Scientist: The target is a DUF4376 domain-containing protein from Gammaproteobacteria, possibly just one domain of it: MIKWETVKTADDKLAEYIATKNQWLNTERDRLIAAGVDHAGYRYQTAERNIADLMGAIQVAQLAAAAGQQFTTQWLTEDNVTVPMNLQDLAALGAAVAHHKAALVYKCRDHKDAILALESKESIDNYILNITW

The starting design is a 69-residue minibinder: DSSDSEESLELFREFFNKNLTSEQVAKFLANEEANSAFYEAISGLSDDDDEGIEAFEEFVEAIAALKSQ

Structure prediction before any mutation:
């Protein structure tokens, strides 16, 4: 009895290699999202916990505004400087985080599209060697 | 695609260069759709670039709707 093995084409091997690089790109994107954002002369942390805390602060400020009250909190920079922030300030920082994330997501999509158009492992390796964000 | 991304990022920058007041921010976030789009753009739970792009584009659309008032 003859055993038949599945034969991978060159295209199959290239597609597998591309998929590996797409996962690497996802990891780099997420690392850069979490690496902080410059906003209004300070740098703020953007790890998952920092973003969750920021959303919570905005929600509290929204509730205060709905009750006709003002809300101010002390927000911590990456260098442990406190910055007083009201609803406007917190929302502007939230928008800066959204912009930071979106820029990296768009760039990641662009890199994946560029890699998909390449026809060899060597050209993909060269693209990644020279990658910018 | 990349031309759409550049337009969306530029519209976002234009919005915040106008320095919204606390009243304008409160009014924007009081709208249920704008509120949802805002928080989704910040948090985005998807590992998928396309879903992240959709979330940000909805936020940009909410900003554009505010500017047209």
């Amino acid at each position: 009895m003859i055993k038949w093995e599945t034969v991978k084409t060159a295209d199959d091997k290239l597609a597998e290699y591309i998929a590996t690089k797409n996962q690497w790109l996802n990891t780099e994107r997420d690392r850069l999202i979490a690496a902080g954002v410059d906003h209004a002369g300070y740098r703020y942390q953007t790890a998952e916990r920092n973003i969750a805390d920021l959303m919570g602060a905005i929600q509290v400020a929204q509730l205060a505004a709905a009750a006709g009250q003002q809300f101010t909190t002390q927000w911590l920079t990456e260098d442990n400087v406190t910055v007083p922030m009201n609803l406007q300030d917190l929302a502007a920082l939230g928008a800066a985080v959204a912009h930071h994330k979106a820029a990296l997501v768009y760039k990641c999509r662009d890199h994946k599209d560029a890699i998909l158009a390449l026809e060899s492992k060597e050209s993909i390796d060269n693209y990644i060697l020279n990658i910018t964000w | 695609d990349s031309s759409d991304s550049e337009e969306s990022l530029e519209l976002f920058r234009e919005f915040f260069n106008k320095n919204l007041t606390s009243e304008q921010v409160a009014k924007f976030l009081a709208n249920e759709e704008a509120n949802s789009a805002f928080y989704e753009a910040i948090s985005g739970l998807s590992d998928d670039d396309d879903e992240g792009i959709e979330a940000f584009e909805e936020f940009v659309e909410a900003i554009a709707a505010l500017k047209s008032q």

Where does it sit?

Colleague: Mostly on the target's helices. The target offers a nonpolar patch around Met55, Ile58, Ala91, Gly94, Ala95 and Ala98, then His99, Val105 and Tyr106, with charged Arg29, Arg109 and Lys112 at one end. All structures and binding effects here are computed, not measured.

Scientist: Each round mutates the best design so far and is compared with it. We begin with Asn35Ala, in the binder's third helix, where asparagine hydrogen-bonds to target Gln62. Does predicted binding go up, go down or stay flat?

Colleague: Down. Alanine makes no steady contact, and binder Tyr39 also loses its packing on Gln62. The amide probably helps secure this edge.

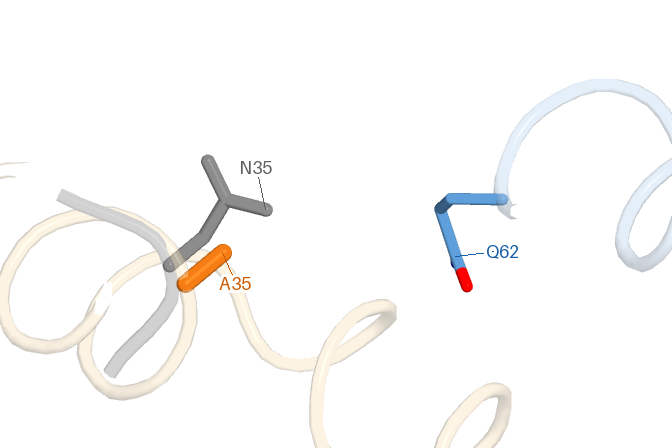
Asn35Ala beside target Gln62, with the old side chain gray, the new one orange and target residues blue. These views use one predicted model apiece and draw its polar contacts as dashes; the text follows the consensus of the predictions, so the two can differ.

Scientist: Phe38, in the same helix, packs against target Ile58 and Ala91. Is Phe38Trp predicted to be a stronger binder?

Colleague: No, much weaker. Tryptophan touches target Met55 and Gly94, hydrogen-bonding to the latter's backbone, but the binder shifts. The larger ring seems not to fit the original space.

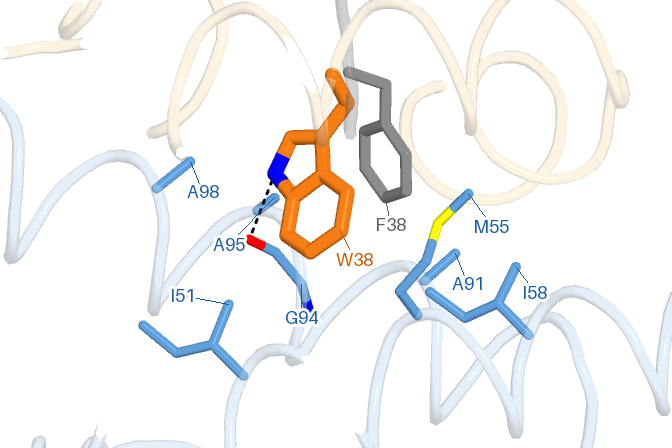
Phe38Trp with target Ile58, Ala91, Gly94 and their neighbors.

Scientist: And Phe38Leu, replacing that same ring on target Ile58 and Ala91: tighter or looser in the model?

Colleague: Far looser, with no reliable placement on the target. Since larger and smaller side chains both suffer, phenylalanine's size and flat shape probably matter.

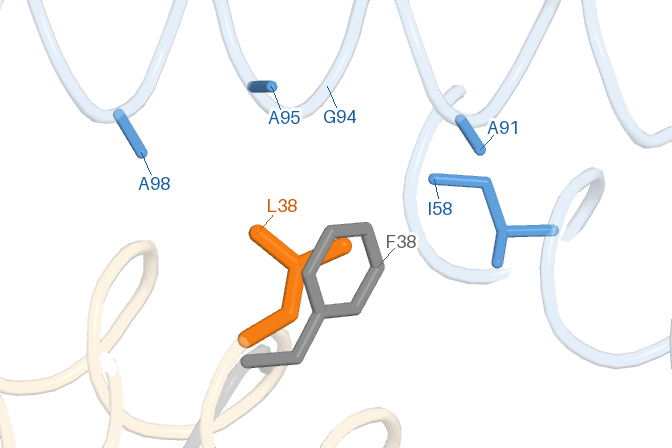
Phe38Leu with target Ile58, Ala91 and nearby residues.

Scientist: Next come Thr21Val, Ala41Met, Ile42Ser and Phe56Glu together. On the target, Thr21 grazes Gln88, Ala41 grazes Ala98 and Lys101, Ile42 packs on Met55 and Gly94, and Phe56 on Ala98, Ala102 and Tyr106. Which way does the prediction move?

Colleague: Sharply down, and the binder's position becomes uncertain. Putting polar groups on nonpolar surface is a plausible cause, but no mutation can be singled out.

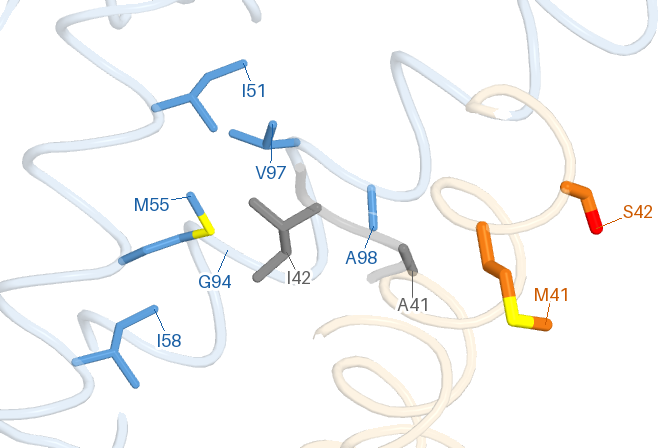
Ile42Ser and Ala41Met laid onto the earlier design's pose, near target Met55, Gly94 and Ala98.

Scientist: Asp49, in the binder's fourth helix, forms salt bridges with target Arg29 and Lys112 and touches Val105, Cys108 and Arg109. Should Asp49Ile bind more strongly?

Colleague: No, it's predicted to be weaker. Isoleucine rests against Arg29 and Val105 but cannot form salt bridges. This positive corner apparently prefers a negative partner.

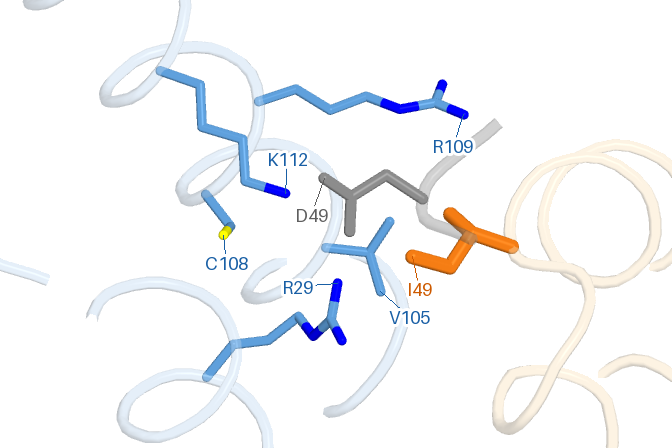
Asp49Ile among target Arg29, Val105, Arg109 and Lys112.

Scientist: Ser5, in the binder's first helix, touches target Tyr106. Is Ser5Lys modelled as tighter or looser?

Colleague: Tighter, so it carries forward. Lysine still touches Tyr106, and binder Ser22 gains a hydrogen bond to target Asn86. A positive charge near target Asp110 may help, though no salt bridge appears in this round.

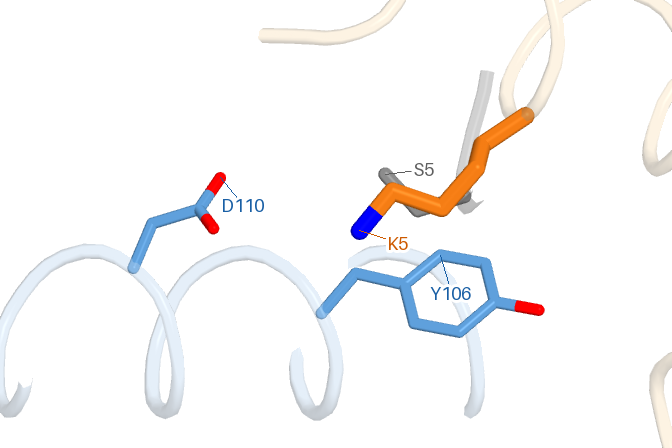
Ser5Lys with target Tyr106 and Asp110.

Scientist: Now Ser8Thr, Phe12Ile, Phe16Ala and Leu29Phe. Ser8 has no steady contact. On the target, Phe12 packs against Ala95 and Ala98, Phe16 against Ala91 and Ala95 with a backbone hydrogen bond to Gln88, and Leu29 against Gln62. Is the prediction up, down or flat?

Colleague: Up, and the whole set is kept. Thr8 reaches target Tyr106, Ile12 adds His99, Ala16 sits on Ala95 and Ala96, and Phe29 spreads over Ile58, Gln62, Leu87 and Ala91. Binder Lys5 now pairs with target Asp110. Smaller side chains may let the first helix settle better, but the credit belongs to the group.

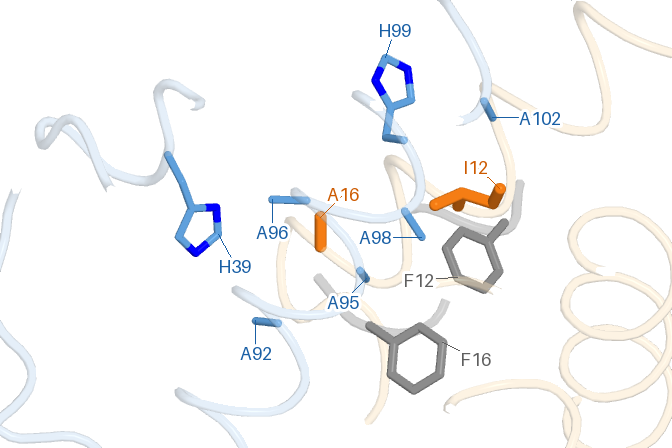
Phe16Ala and Phe12Ile near target Ala95, Ala96, Ala98 and His99, with the old binder laid onto the new pose.

Scientist: With Ala16 against target Ala95 and Ala96, is Ala16His expected to be stronger?

Colleague: No, weaker, although histidine keeps those contacts and hydrogen-bonds to target His39. Binder Asp49 loses some packing far away, so the added bulk may disturb how the binder sits.

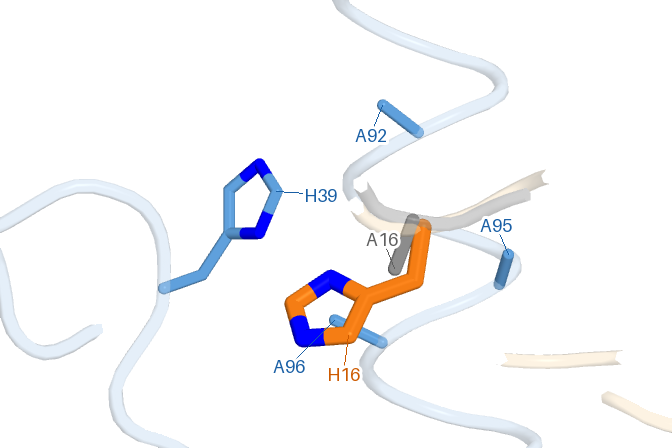
Ala16His with target His39, Ala92, Ala95 and Ala96.

Scientist: Leu20, in a binder loop, hydrogen-bonds through its backbone to target Gln88. Does Leu20Ile come out tighter or looser?

Colleague: Neither; predicted affinity is about the same, so leucine stays. The bond survives, as one would expect of a backbone contact.

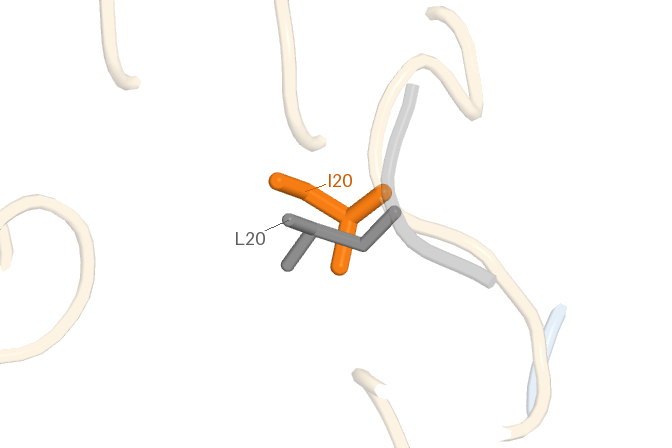
Leu20Ile, with no target residue close enough to be drawn.

Scientist: Phe29, in the binder's second helix, covers target Ile58, Gln62, Leu87 and Ala91. What does reverting it with Phe29Leu do to predicted binding?

Colleague: It stays flat, and phenylalanine is retained. Leucine touches only Gln62, so the ring's wider coverage seems dispensable. The earlier gain probably owed more to the first-helix mutations.

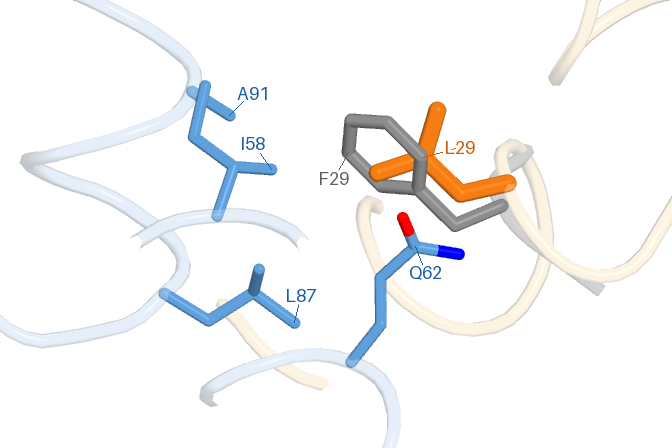
Phe29Leu with target Ile58, Gln62, Leu87 and Ala91.

Scientist: Take Thr8Ile, Ile12Phe, Phe15Ile and Leu45Ala together. On the target, Thr8 touches Tyr106; Ile12 touches Ala95, Ala98 and His99; Phe15 covers Ala91 and Ala95; and Leu45 meets Asp30 and Ile33. Is this a stronger binder in the model?

Colleague: No, far weaker. Ile8 keeps Tyr106, Phe12 trades Ala95 for Ala102, Ile15 keeps only Ala95, and Ala45 swaps its packing for a backbone hydrogen bond to Lys101. Binder Phe38 also loses target Ala91. Poorer packing around that alanine may contribute, but the mutations can't be separated.

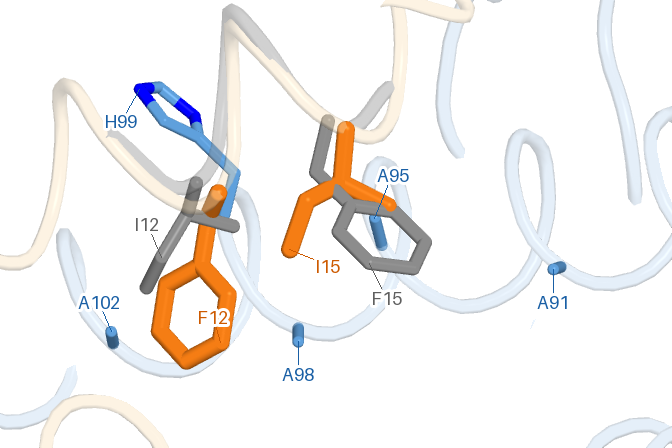
Ile12Phe and Phe15Ile along target Ala91, Ala95, Ala98, His99 and Ala102.

Scientist: Binder Asp50 only brushes target Arg109 at this point. Is Asp50Glu predicted to be tighter or looser?

Colleague: Neither, and it isn't adopted. Glutamate finds no steady contact, while binder Asp49 picks up a salt bridge to Arg109. Position 50 looks peripheral.

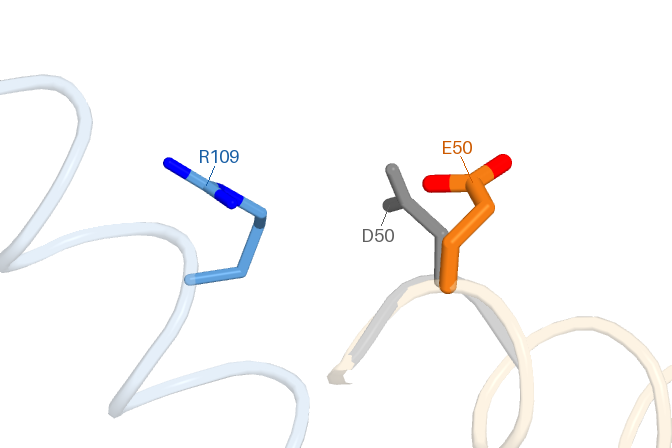
Asp50Glu near target Arg109.

Scientist: Back at Leu20 and its backbone bond to target Gln88, does Leu20Gln move the prediction up or down?

Colleague: It's flat, so leucine remains. The bond persists even with a polar side chain, again suggesting that the backbone does the work.

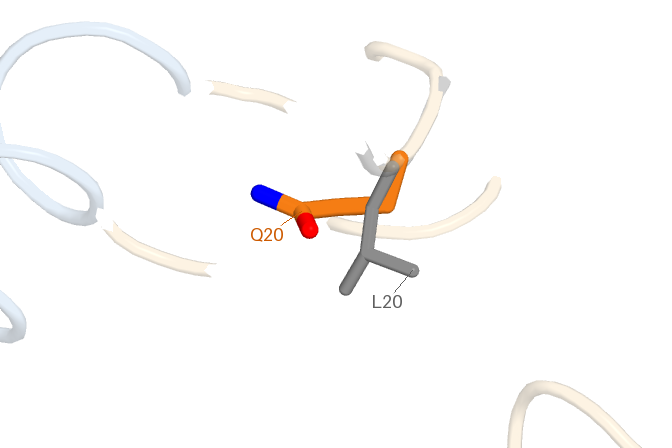
Leu20Gln, with no target residue near enough to show.

Scientist: Ala16 still rests on target Ala95 and Ala96. Would Ala16Trp be stronger?

Colleague: No, the prediction is weaker. Tryptophan packs on target Ala91, Ala92 and Ala95 and hydrogen-bonds to Ala91's backbone, but binder Arg13 loses its hydrogen bond to target His99. As with histidine, new contacts don't seem to repay the bulk.

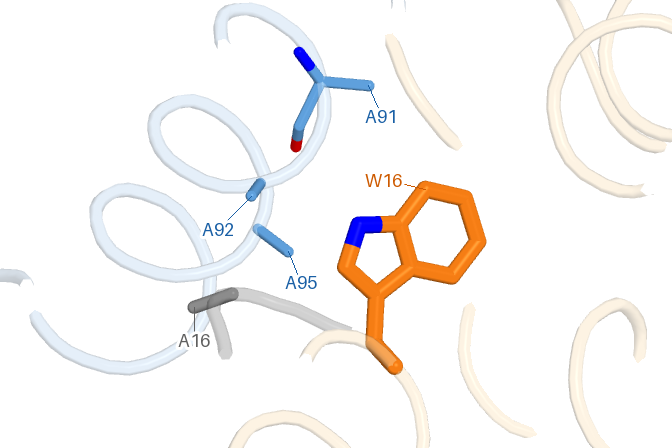
Ala16Trp near target Ala91, Ala92 and Ala95, with the old binder laid onto the new pose.

Scientist: Ile42, in the binder's third helix, now packs on target Met55, Gly94 and Ala98. Is Ile42Arg tighter or looser?

Colleague: Far looser in the prediction, with no dependable bound arrangement. A long, charged side chain probably cannot fit this nonpolar spot, particularly beside target Lys101.

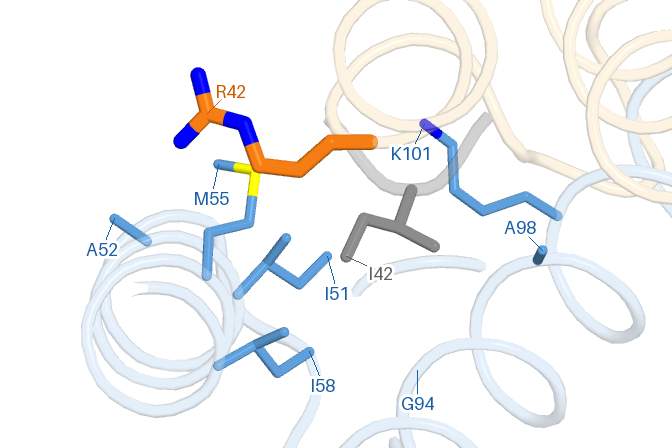
Ile42Arg laid onto the earlier design's pose, near target Met55, Gly94, Ala98 and Lys101.

Scientist: Phe59, in the binder's fourth helix, touches target Ala98. Up, down or flat for Phe59Met?

Colleague: Predicted binding is flat, so phenylalanine stays. Methionine touches Ala95 as well as Ala98, suggesting that a flexible nonpolar chain can replace this ring.

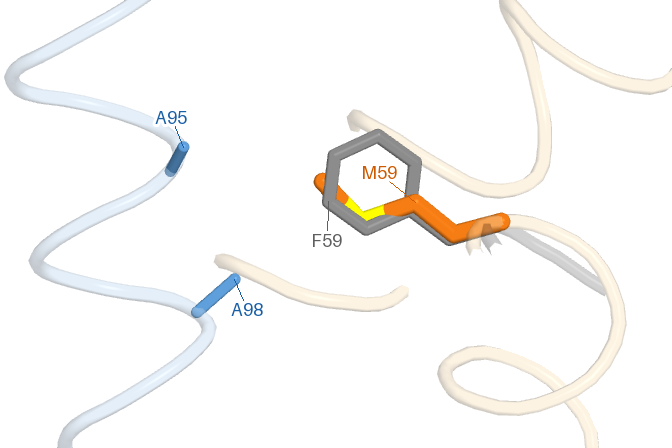
Phe59Met with target Ala95 and Ala98.

Scientist: Then Thr8Arg, Ile12Phe, Arg13Glu and Ser22Ala. On the target, Thr8 touches Tyr106, Ile12 touches Ala95, Ala98 and His99, Arg13 packs on and hydrogen-bonds to His99, and Ser22 grazes Gln88. Is the combination expected to be stronger?

Colleague: No, much weaker. Arg8 and Glu13 hardly reach their partners, Phe12 loses Ala95, and Ala22 still grazes Gln88. Binder Leu9 also loses target Ala102 and Tyr106, so the first helix seems to loosen. Both combinations restoring Phe12 fare badly, but neither isolates it.

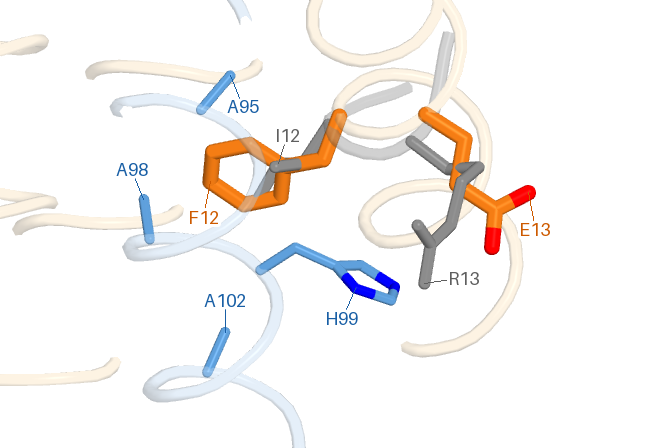
Ile12Phe and Arg13Glu near target Ala95, Ala98, His99 and Ala102.

Scientist: How about Ile42Val, again where isoleucine meets target Met55, Gly94 and Ala98: tighter or looser?

Colleague: Predicted tighter, and it becomes the best design so far. Valine packs on target Met55, Gly94 and Val97, and its backbone hydrogen-bonds to Lys101. Binder Phe38 gains target Met55, and binder Asp47 forms a salt bridge with target Arg29. Trimming one carbon while staying nonpolar may allow a snugger fit.

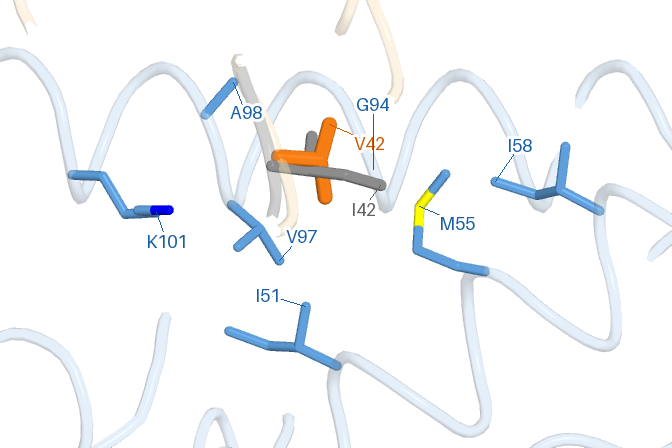
Ile42Val with target Met55, Gly94, Val97 and Lys101.

Scientist: Consider Thr8Leu, Phe38Val, Asp49Gln and Phe56Val. On the target, Thr8 touches Tyr106; Phe38 covers Met55, Ile58, Ala91 and Gly94; Asp49 pairs with Arg29 and Lys112; and Phe56 packs on Lys101, Ala102 and Val105. Where does the prediction go?

Colleague: Steeply down, with no trustworthy placement. Shrinking Phe38 and neutralizing Asp49 echo earlier setbacks, though their individual shares are unknown.

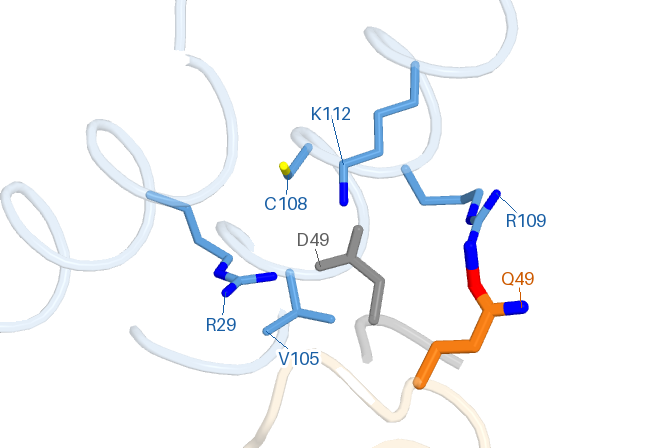
Asp49Gln with target Arg29, Val105, Arg109 and Lys112.

Scientist: Which design is best overall?

Colleague: The one carrying Ser5Lys, Ser8Thr, Phe12Ile, Phe16Ala, Leu29Phe and Ile42Val. It is predicted to bind far better than the start, with a confidently modelled interface: DSSDKEETLELIREFANKNLTSEQVAKFFANEEANSAFYEAVSGLSDDDDEGIEAFEEFVEAIAALKSQ

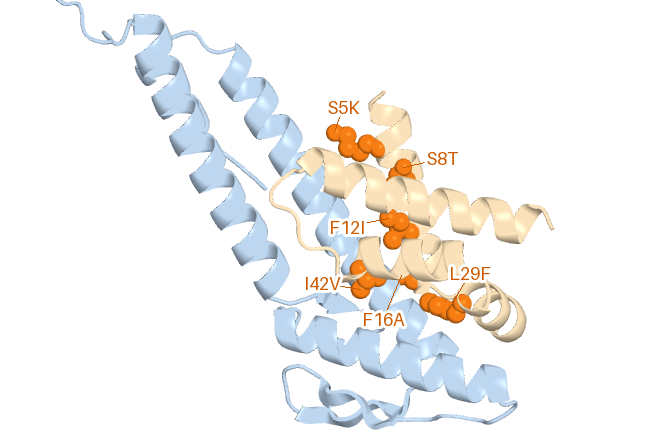
The final complex, with the target pale blue, the binder pale orange and side chains that differ from the start as orange spheres.

Scientist: So what does this target want from a binder?

Colleague: The predictions favor closely fitted nonpolar side chains on the patch around target Met55, Ile58, Ala91 and Gly94: phenylalanine at binder position 38 and valine at 42. Along target Ala95 to His99, they favor alanine at 16 and, less certainly, isoleucine at 12. Binder Leu9, Phe15 and Phe56 add packing, though none is varied alone.

At the edges, they favor binder Lys5 near target Tyr106 and Asp110, and binder Asp49 facing target Arg29 and Lys112. Asparagine also does better than alanine at 35. Binder positions 20, 29, 50 and 59 tolerate the substitutions tried.

The things to avoid, by these predictions, are resizing Phe38, arginine at 42, bulky rings at 16 and losing the negative charge at 49.